The starting design is an antibody Fv that sits against a largely helical face of an archaeal exosome protein. All structures and binding effects described here are computed rather than measured, and may be mistaken.

Target sequence: MGVHGGEWRVHASAVDDIQVIEDSLAWLSGDITSVSTQKDKSALGAPMFTIISKMTAKQSIFSLGRLQSESVKQILDSGLESRIDEDKFLHLRIDLDALCRGEGEISVDKNAMVAKGRFKLEVYPGQSVNEVAMGIFEDLRDK

Starting design: VH: EVQLQESGTELVKPGASVKISCKASGYTYKYDTIHWVKQRPEQGLEWIGYIFPYKGETKYNEKFKVKATLTADQSSSTAYMQLNSLTSEDSAVYFCKRLLRPFRGEEYWGQGTTLTVSS VL: DIELTQSPSSLSASLGGKVTITCKASQDIRGHLGWYQHKPGKGPRLLIHYASFLVPGIPSRFRGSGSGRDYSFSISNLEGGDIATYYCLQYDSKYTFGGGTKLEIK

Predicted starting complex, target first:
């Protein structure tokens, strides 16, 4: 309803607690089986981890419902145009420290560690991309 | 094994301040938070606030933000709650709660600290 | 600030029976609700989190359900050990306890 699917993604290093981040994304998606972790190396050879949760349309709507009321309000107040790209993906940033404490809080700090959300909007002919996105968040606010 | 040990029973005079401690034993986790809860028989449980010791960040119930000050000493795994300008309304049992793994429902409670404010 | 109205304030039921407790929020809390058991002389014990997820080690005769503003908690096959006060807690915006429900078993 409003999205085709989505994903949450975290880039972490060896000093991060990878299992906590995995648990956080499992909670965010509602499905531990959607979470995968890939180990790579940086350009300087240090271990790097990419933790991803890939979600169906249903899981994506469920996951957006994990956002705190204050975060939903912040998104609606700031508008959604700057968060939507040319390919109709909605982009969100969740503060990682808050998420690992059990709080779905949108990040306003560009330097903070985050979970990056990307959601493909379901826009039919005659609909505005912005109206579809606003509708999703208005439904979250009004439930 | 994680356990919380609160400071013992306190008897104090009106107008004074008191500092209640909550010491976690066992492994200290980067993302855990320490919550404080007040219990009186007719009011049940009231959330006072929490502290995130790693960054020192706090959140308060608006009702308590003047009454209570939350601090933590990460090196000793101890959280503190200072209660100011005590009155008989502050007589209660105060619990600390360590929220360790919120997504697994993993939390631990102290046994409570009884505070009695009497003239 | 989110308020929780918990009903009833007290209950009396028979061993082996079933009880249901409700919790109504002043606004949509999107499933951010826990259920606690509190016995004298002990700290509260979390039974259910995120409205319906049973904490590991808690018997399945404890159940939670609900969404939006309206939540329910039930205990089936009541045992003497279930004598306690039960609280809902919302954590969608800060933290708020319901008023509690004292359960007695005859």
């Amino acid at each position: 309803m409003g999205v085709h699917g989505g994903e949450w993604r975290v880039h972490a290093s060896a000093v991060d607690d990878i299992q906590v981040i995995e648990d956080s994304l499992a909670w965010l998606s509602g499905d531990i089986t959607s979470v995968s972790t890939q180990k790579d190396k940086s350009a300087l050879g240090a271990p790097m981890f990419t933790i991803i949760s890939k979600m169906t349309a249903k899981q994506s709507i469920f996951s957006l419902g994990r956002l705190q009321s204050e975060s939903v309000k912040q998104i609606l107040d700031s508008g959604l145009e700057s968060r939507i790209d040319e390919d109709k993906f909605l982009h969100l940033r969740i503060d990682l420290d808050a998420l690992c404490r059990g709080e779905g809080e949108i990040s306003v700090d560009k330097n903070a560690m985050v979970a990056k959300g990307r959601f493909k909007l379901e826009v039919y002919p005659g609909q505005s991309v912005n109206e579809v996105a606003m509708g999703i968040f208005e439904d979250l606010r009004d439930k | 094994e994680v356990q919380l040990q609160e400071s013992g029973t306190e008897l104090v005079k009106p107008g004074a301040s008191v500092k209640i401690s909550c010491k976690a034993s066992g492994y200290t986790y980067k993302y855990d938070t320490i919550h404080w809860v007040k219990q009186r028989p007719e009011q049940g449980l009231e959330w006072i606030g929490y502290i995130f010791p790693y960054k020192g960040e706090t959140k308060y119930n608006e009702k308590f933000k003047v009454k209570a000050t939350l601090t933590a000493d990460q090196s000793s795994s101890t959280a503190y709650m200072q209660l100011n300008s005590l009155t008989s309304e502050d007589s209660a049992v105060y619990f600390c709660k360590r929220l360790l793994r919120p997504f697994r429902g993993e939390e631990y409670w102290g046994q409570g600290t009884t505070l009695t404010v009497s003239s | 600030d989110i308020e929780l109205t918990q009903s009833p304030s007290s209950l009396s039921a028979s061993l082996g029976g079933k009880v249901t407790i409700t919790c109504k929020a002043s606004q949509d809390i999107r499933g951010h609700l826990g259920w606690y058991q509190h016995k004298p002389g002990k700290g509260p014990r979390l039974l259910i989190h995120y409205a319906s997820f049973l904490v590991p080690g808690i018997p399945s005769r404890f159940r939670g359900s609900g969404s939006g503003r309206d939540y329910s908690f039930s205990i089936s096959n009541l045992e003497g050990g279930d004598i306690a006060t039960y609280y809902c807690l919302q954590y969608d915006s800060k933290y708020t306890f319901g008023g509690g429900t004292k359960l007695e078993i005859k």

Numbering runs sequentially along each chain. Binder residues are marked VH or VL, and unmarked residues belong to the target.

In CDR-H3, VH F103 lies against S24, W27, L99, C100 and G102, flanked by VH P102 on R101 and G102 and by VH R104 in a salt bridge with D23. VH Y31, VH F52 and VH K55 gather around D97. The light chain reaches W27 through VL Y50 and the backbone of L67 through VL R30. Each trial is compared with the reference, the best design so far, which is initially this one.

## Trial 1: VH P102D

For VH P102D, the model expects binding to fall sharply. The CDR-H3 proline rests against the target's R101 and G102, whereas the aspartate variant cannot be placed reliably. Despite the nearby arginine, a carboxylate may cost too much to strip of water here.

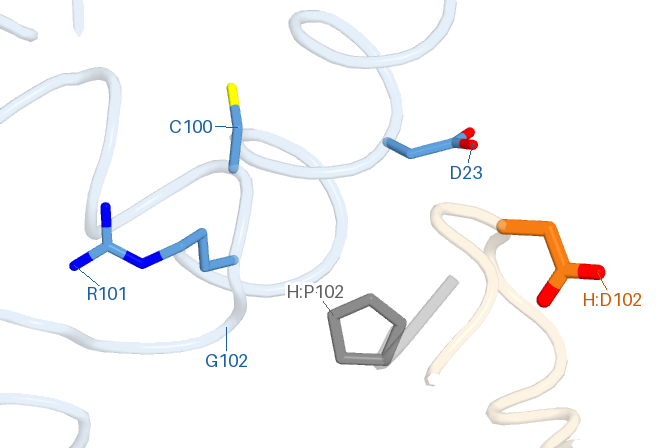
VH P102D is laid onto the earlier pose, with the old side chain gray, the new one orange, and target D23, C100, R101 and G102 blue. In every panel, a dashed line is a polar contact in that particular model; the text counts only contacts that most of the models share.

## Trial 2: VL S93Y

The change here is VL S93Y, and predicted binding holds. In CDR-L3, the serine's hydrogen bond to E70 gives way to tyrosine packing on the same residue, while VL H32 loses touch with R66. The exchange appears roughly even, and the reference keeps serine.

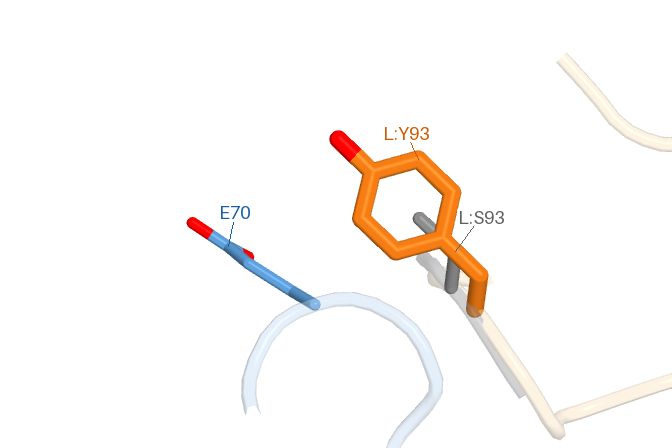
VL S93Y is shown beside target E70.

## Trial 3: VH P102Q

If you make VH P102Q in this binder, modelled binding goes down. No dependable pose emerges to show what replaces proline's contacts with R101 and G102. Glutamine is neutral, so the difficulty at this position probably extends beyond charge to polarity or loop shape.

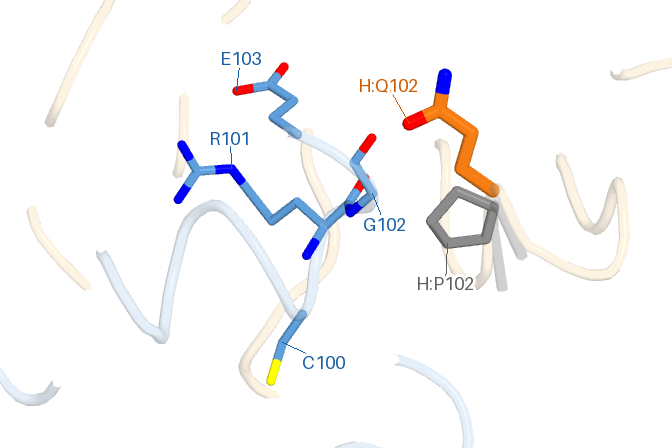
VH P102Q appears with target residues C100 through E103.

## Trial 4: VH F103W

Bearing VH F103W, the binder is predicted to bind much less strongly. Phenylalanine fits between S24 and W27 on one side and L99, C100 and G102 on the other. The variant has no well-defined pose, plausibly because the indole is too large for that space.

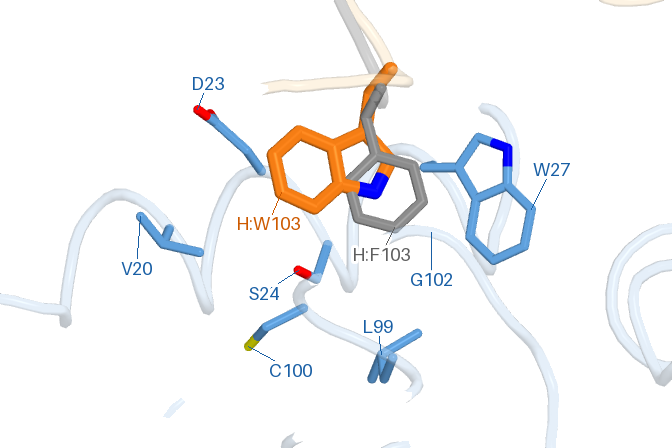
VH F103W is shown among target S24, W27, L99, C100 and G102.

## Trial 5: VL R30Y

For VL R30Y, the model expects a large fall in binding. The CDR-L1 arginine hydrogen-bonds to the backbone of L67, and with tyrosine the binder's placement becomes uncertain. A rigid ring probably cannot match the reach of arginine's flexible chain and multiple donors.

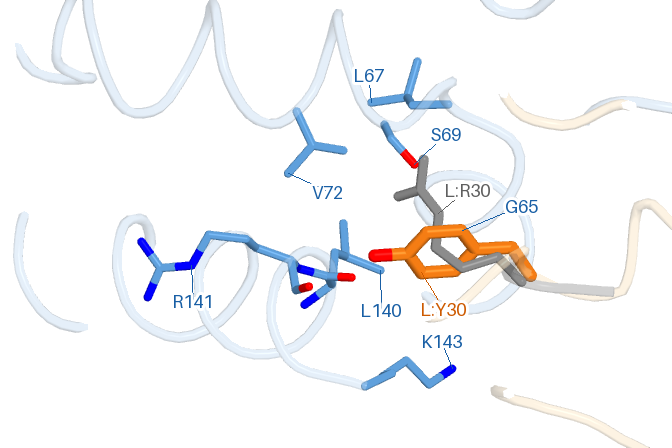
VL R30Y is laid onto the earlier pose near target G65, L67, S69 and K143.

## Trial 6: VH Y31I

With VH Y31I, computed binding worsens. The CDR-H1 tyrosine spreads across V20, D97 and C100, while the isoleucine variant yields no trustworthy pose. A short, branched side chain may be unable to cover the same surface as a flat ring.

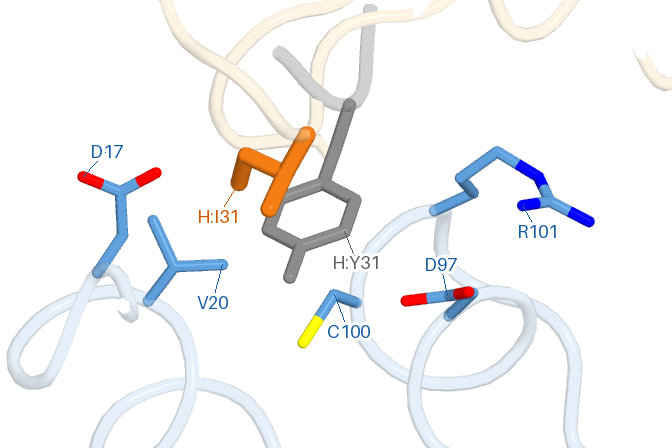
VH Y31I appears with target V20, D97 and C100.

## Trial 7: VH Y31F and VH T33S

If you make VH Y31F and VH T33S together in CDR-H1, predicted binding stays put. Phenylalanine keeps the tyrosine's partners and adds D17, while serine only grazes R101, where threonine packs. Elsewhere, VH R104 gains packing on D23, but VH Y29 leaves V20 and VL H32 leaves R66. The tyrosine hydroxyl seems dispensable, although the two changes could offset each other. Neither is carried forward.

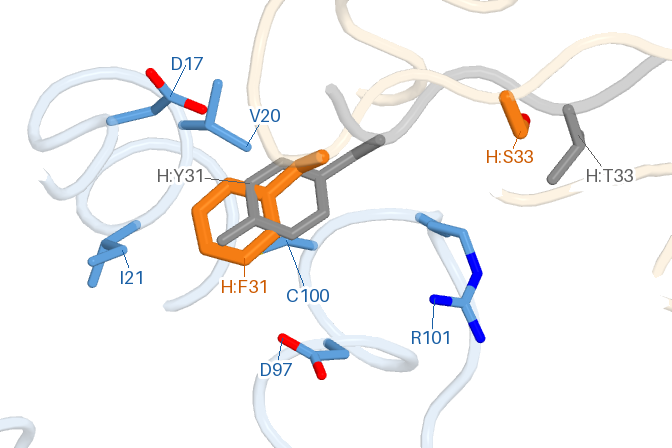
VH Y31F and VH T33S are shown with target D17, V20, D97, C100 and R101.

## Trial 8: VH Y29I and VH L99Y

Bearing VH Y29I and VH L99Y, the binder is expected to bind far less strongly. The first change removes a CDR-H1 tyrosine that hydrogen-bonds to D17 and lies against D17 and V20. The second enlarges a CDR-H3 residue that only brushes R101. The resulting pose is uncertain, and the loss cannot be assigned to either change alone.

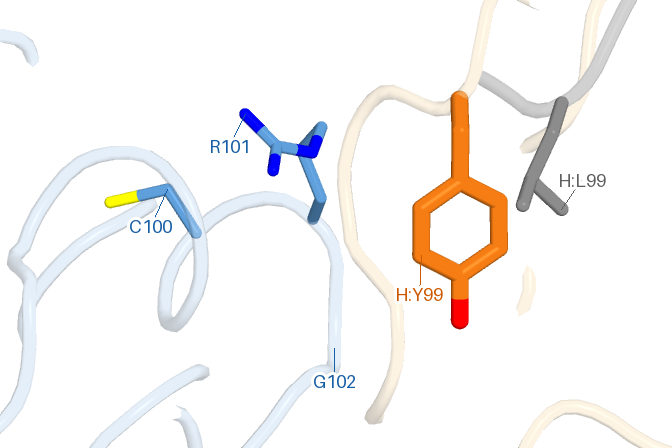
VH L99Y is shown near target C100, R101 and G102.

## Trial 9: VH F103L

For VH F103L, the model expects binding to fall. Leucine remains hydrophobic, but the variant finds no convincing placement without the ring that spans from W27 to C100. Together with the tryptophan result, this suggests a site that selects for size and shape.

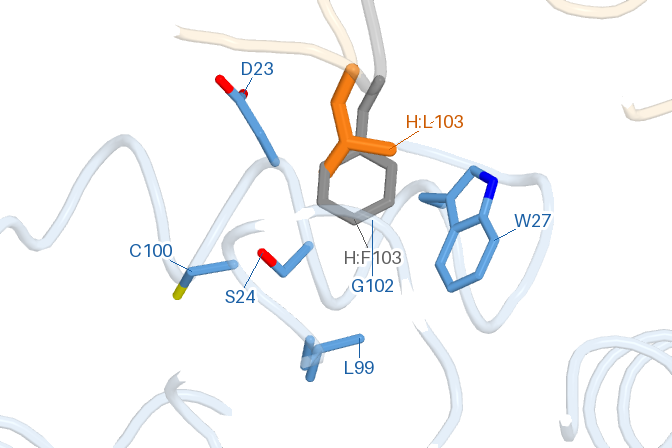
VH F103L appears among target S24, W27, L99, C100 and G102.

## Trial 10: VH P102S

The change here is VH P102S, and predicted binding worsens greatly. Proline's packing on R101 and G102 again gives way to an unresolved pose. Serine is small, so crowding is an unlikely cause. What it shares with aspartate and glutamine is a polar side chain in place of a hydrocarbon ring.

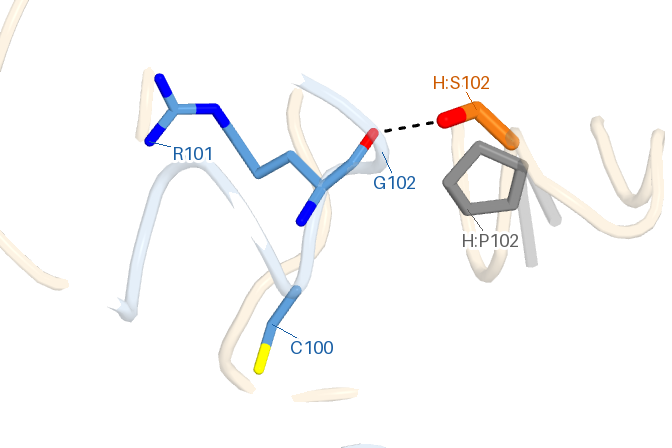
VH P102S is shown beside target C100, R101 and G102.

## Trial 11: VH K30R

If you make VH K30R, modelled binding goes up. The CDR-H1 lysine has no lasting contact with the target, whereas arginine forms a salt bridge with D97. The charge is the same, so the gain likely reflects arginine's longer reach and a flat guanidinium suited to pairing with a carboxylate. Although VL H32 loses its contact with R66, this design becomes the reference.

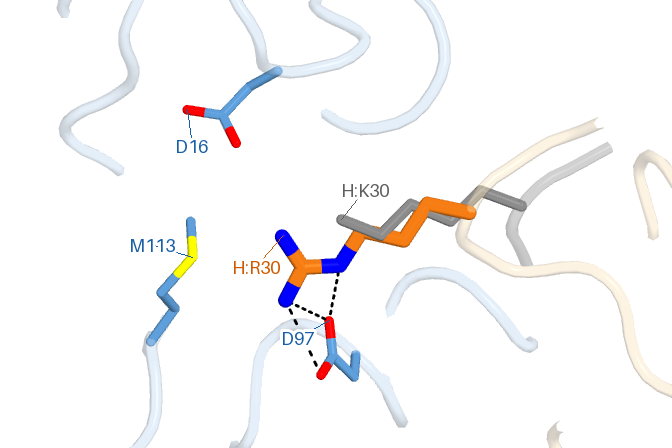
VH K30R appears with target D16, D97 and M113.

## Trial 12: VH R101M

Bearing VH R101M, the binder is predicted to bind less strongly. This CDR-H3 arginine only skims D17 and Q19, and methionine makes no consistent contact. VL Y50 even gains a hydrogen bond to W27, so the contacts explain the loss poorly. Longer-range attraction between arginine and the acidic surface around D17 may matter.

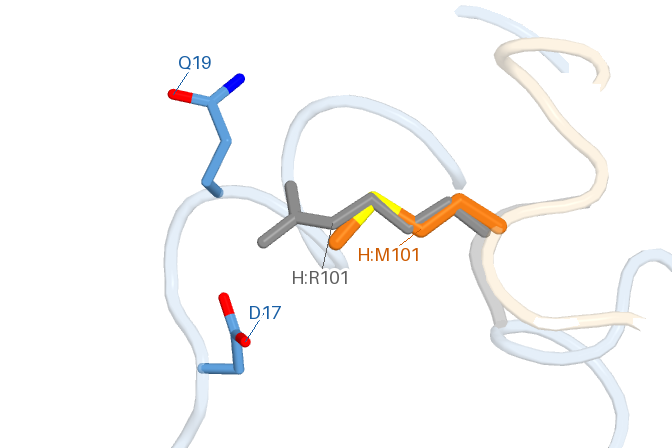
VH R101M is shown near target D17 and Q19.

## Trial 13: VH F52Y

For VH F52Y, the model expects binding to rise. The CDR-H2 phenylalanine touches D97 and R101, while tyrosine in this model rests on R101 alone. VH Y31 now also meets R101, and VL H32 returns to R66. No hydrogen bond to the target appears for the new hydroxyl, so the benefit may come from better aromatic packing around R101. The change joins VH K30R in the reference.

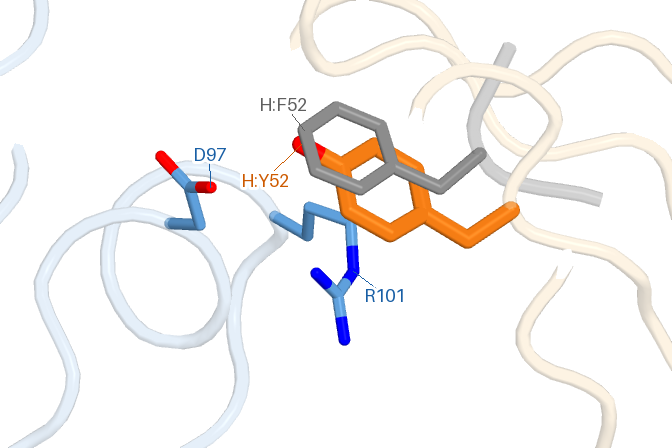
VH F52Y is shown beside target D97 and R101.

## Trial 14: VH Y29T and VH P102I

With VH Y29T and VH P102I together, computed binding improves. In the current reference VH Y29 no longer holds a steady target contact, and threonine just grazes D17. Isoleucine preserves proline's packing on R101 and G102. VL R30 gains a hydrogen bond to the backbone of R66, while VL H32 slips off that residue.

Neither change can be credited alone. Still, VH position 102 can evidently do without proline, which suggests that the earlier polar replacements lack the necessary nonpolar surface. Both changes enter the reference.

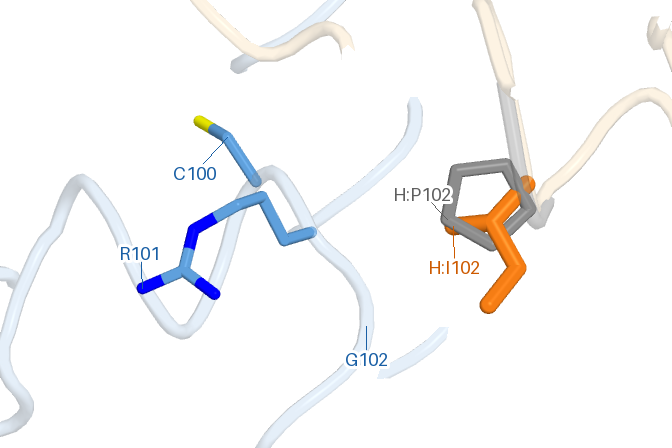
VH P102I appears with target C100, R101 and G102.

## Trial 15: VH F103W

If you make VH F103W in this newer reference, predicted binding goes down. Tryptophan keeps contact with D23 and W27 but loses S24, C100 and G102, and the binder shifts. VH Y27 gains a hydrogen bond to D17 and VH T33 meets R101, while VL R30 loses its bond to the R66 backbone. The larger ring seems to unseat the binder, consistent with trial 4.

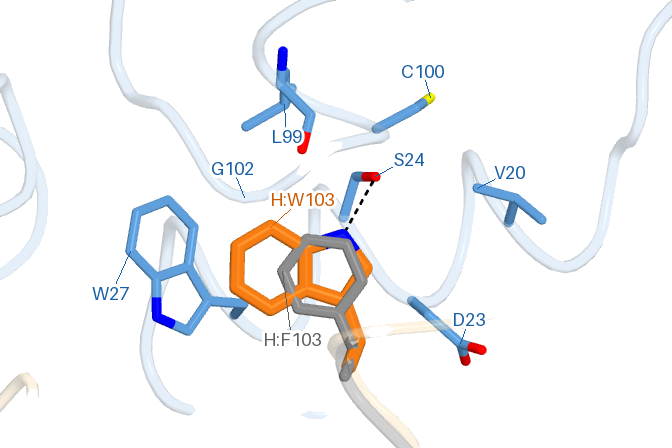
VH F103W is shown among target D23, S24, W27, C100 and G102.

## Trial 16: VH Y52F

Bearing the reversion VH Y52F, the binder is expected to bind less strongly. Here both rings lie against D97 and R101, so the contacts do not explain the difference. The result agrees with trial 13 in favoring the hydroxyl, and tyrosine stays.

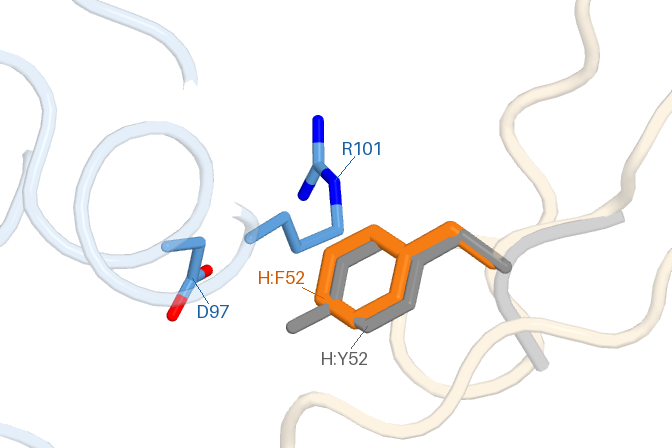
VH Y52F appears beside target D97 and R101.

## The resulting design

The best design overall is that of trial 14, carrying VH Y29T, VH K30R, VH F52Y and VH P102I. It is predicted to bind far better than the starting design, with moderate confidence in the modelled interface.

Final design: VH: EVQLQESGTELVKPGASVKISCKASGYTTRYDTIHWVKQRPEQGLEWIGYIYPYKGETKYNEKFKVKATLTADQSSSTAYMQLNSLTSEDSAVYFCKRLLRIFRGEEYWGQGTTLTVSS VL: DIELTQSPSSLSASLGGKVTITCKASQDIRGHLGWYQHKPGKGPRLLIHYASFLVPGIPSRFRGSGSGRDYSFSISNLEGGDIATYYCLQYDSKYTFGGGTKLEIK

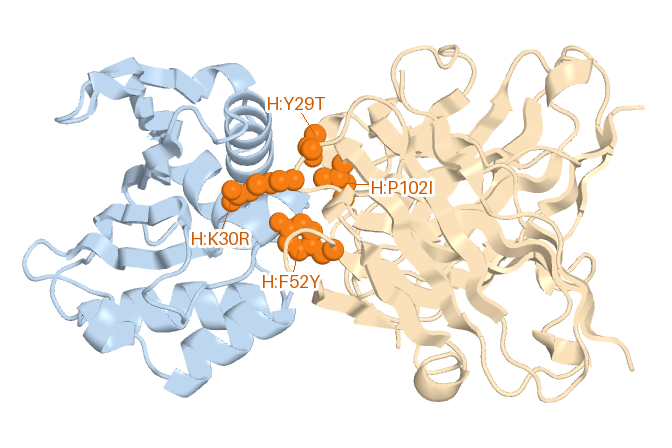
The whole final complex is shown with the target pale blue, the binder pale orange, and side chains that differ from the start as orange spheres.

## What this target wants

The predictions favor a closely fitted nonpolar pair in CDR-H3: phenylalanine at VH 103, between the W27 helix and C100, and isoleucine or proline at VH 102, against R101 and G102. Beside them, aromatic rings at VH 31 and VH 52 cover D97 and R101, with tyrosine preferred at VH 52.

Around this core, the models favor complementary charges and long hydrogen-bond donors. VH R30 and VH K55 pair with D97, VH R104 with D23, and VH E57 with target R101, although only the first of these is tested by a change. VH R101 hydrogen-bonds to Q19. In the light chain, VL R30 engages the backbone from G65 to L67, and VL Y50 leans on W27.

The predictions argue against polar or acidic residues at VH 102, a larger ring or an aliphatic substitute at VH 103, loss of the ring at VH 31, and neutral replacements for VH R101 or VL R30.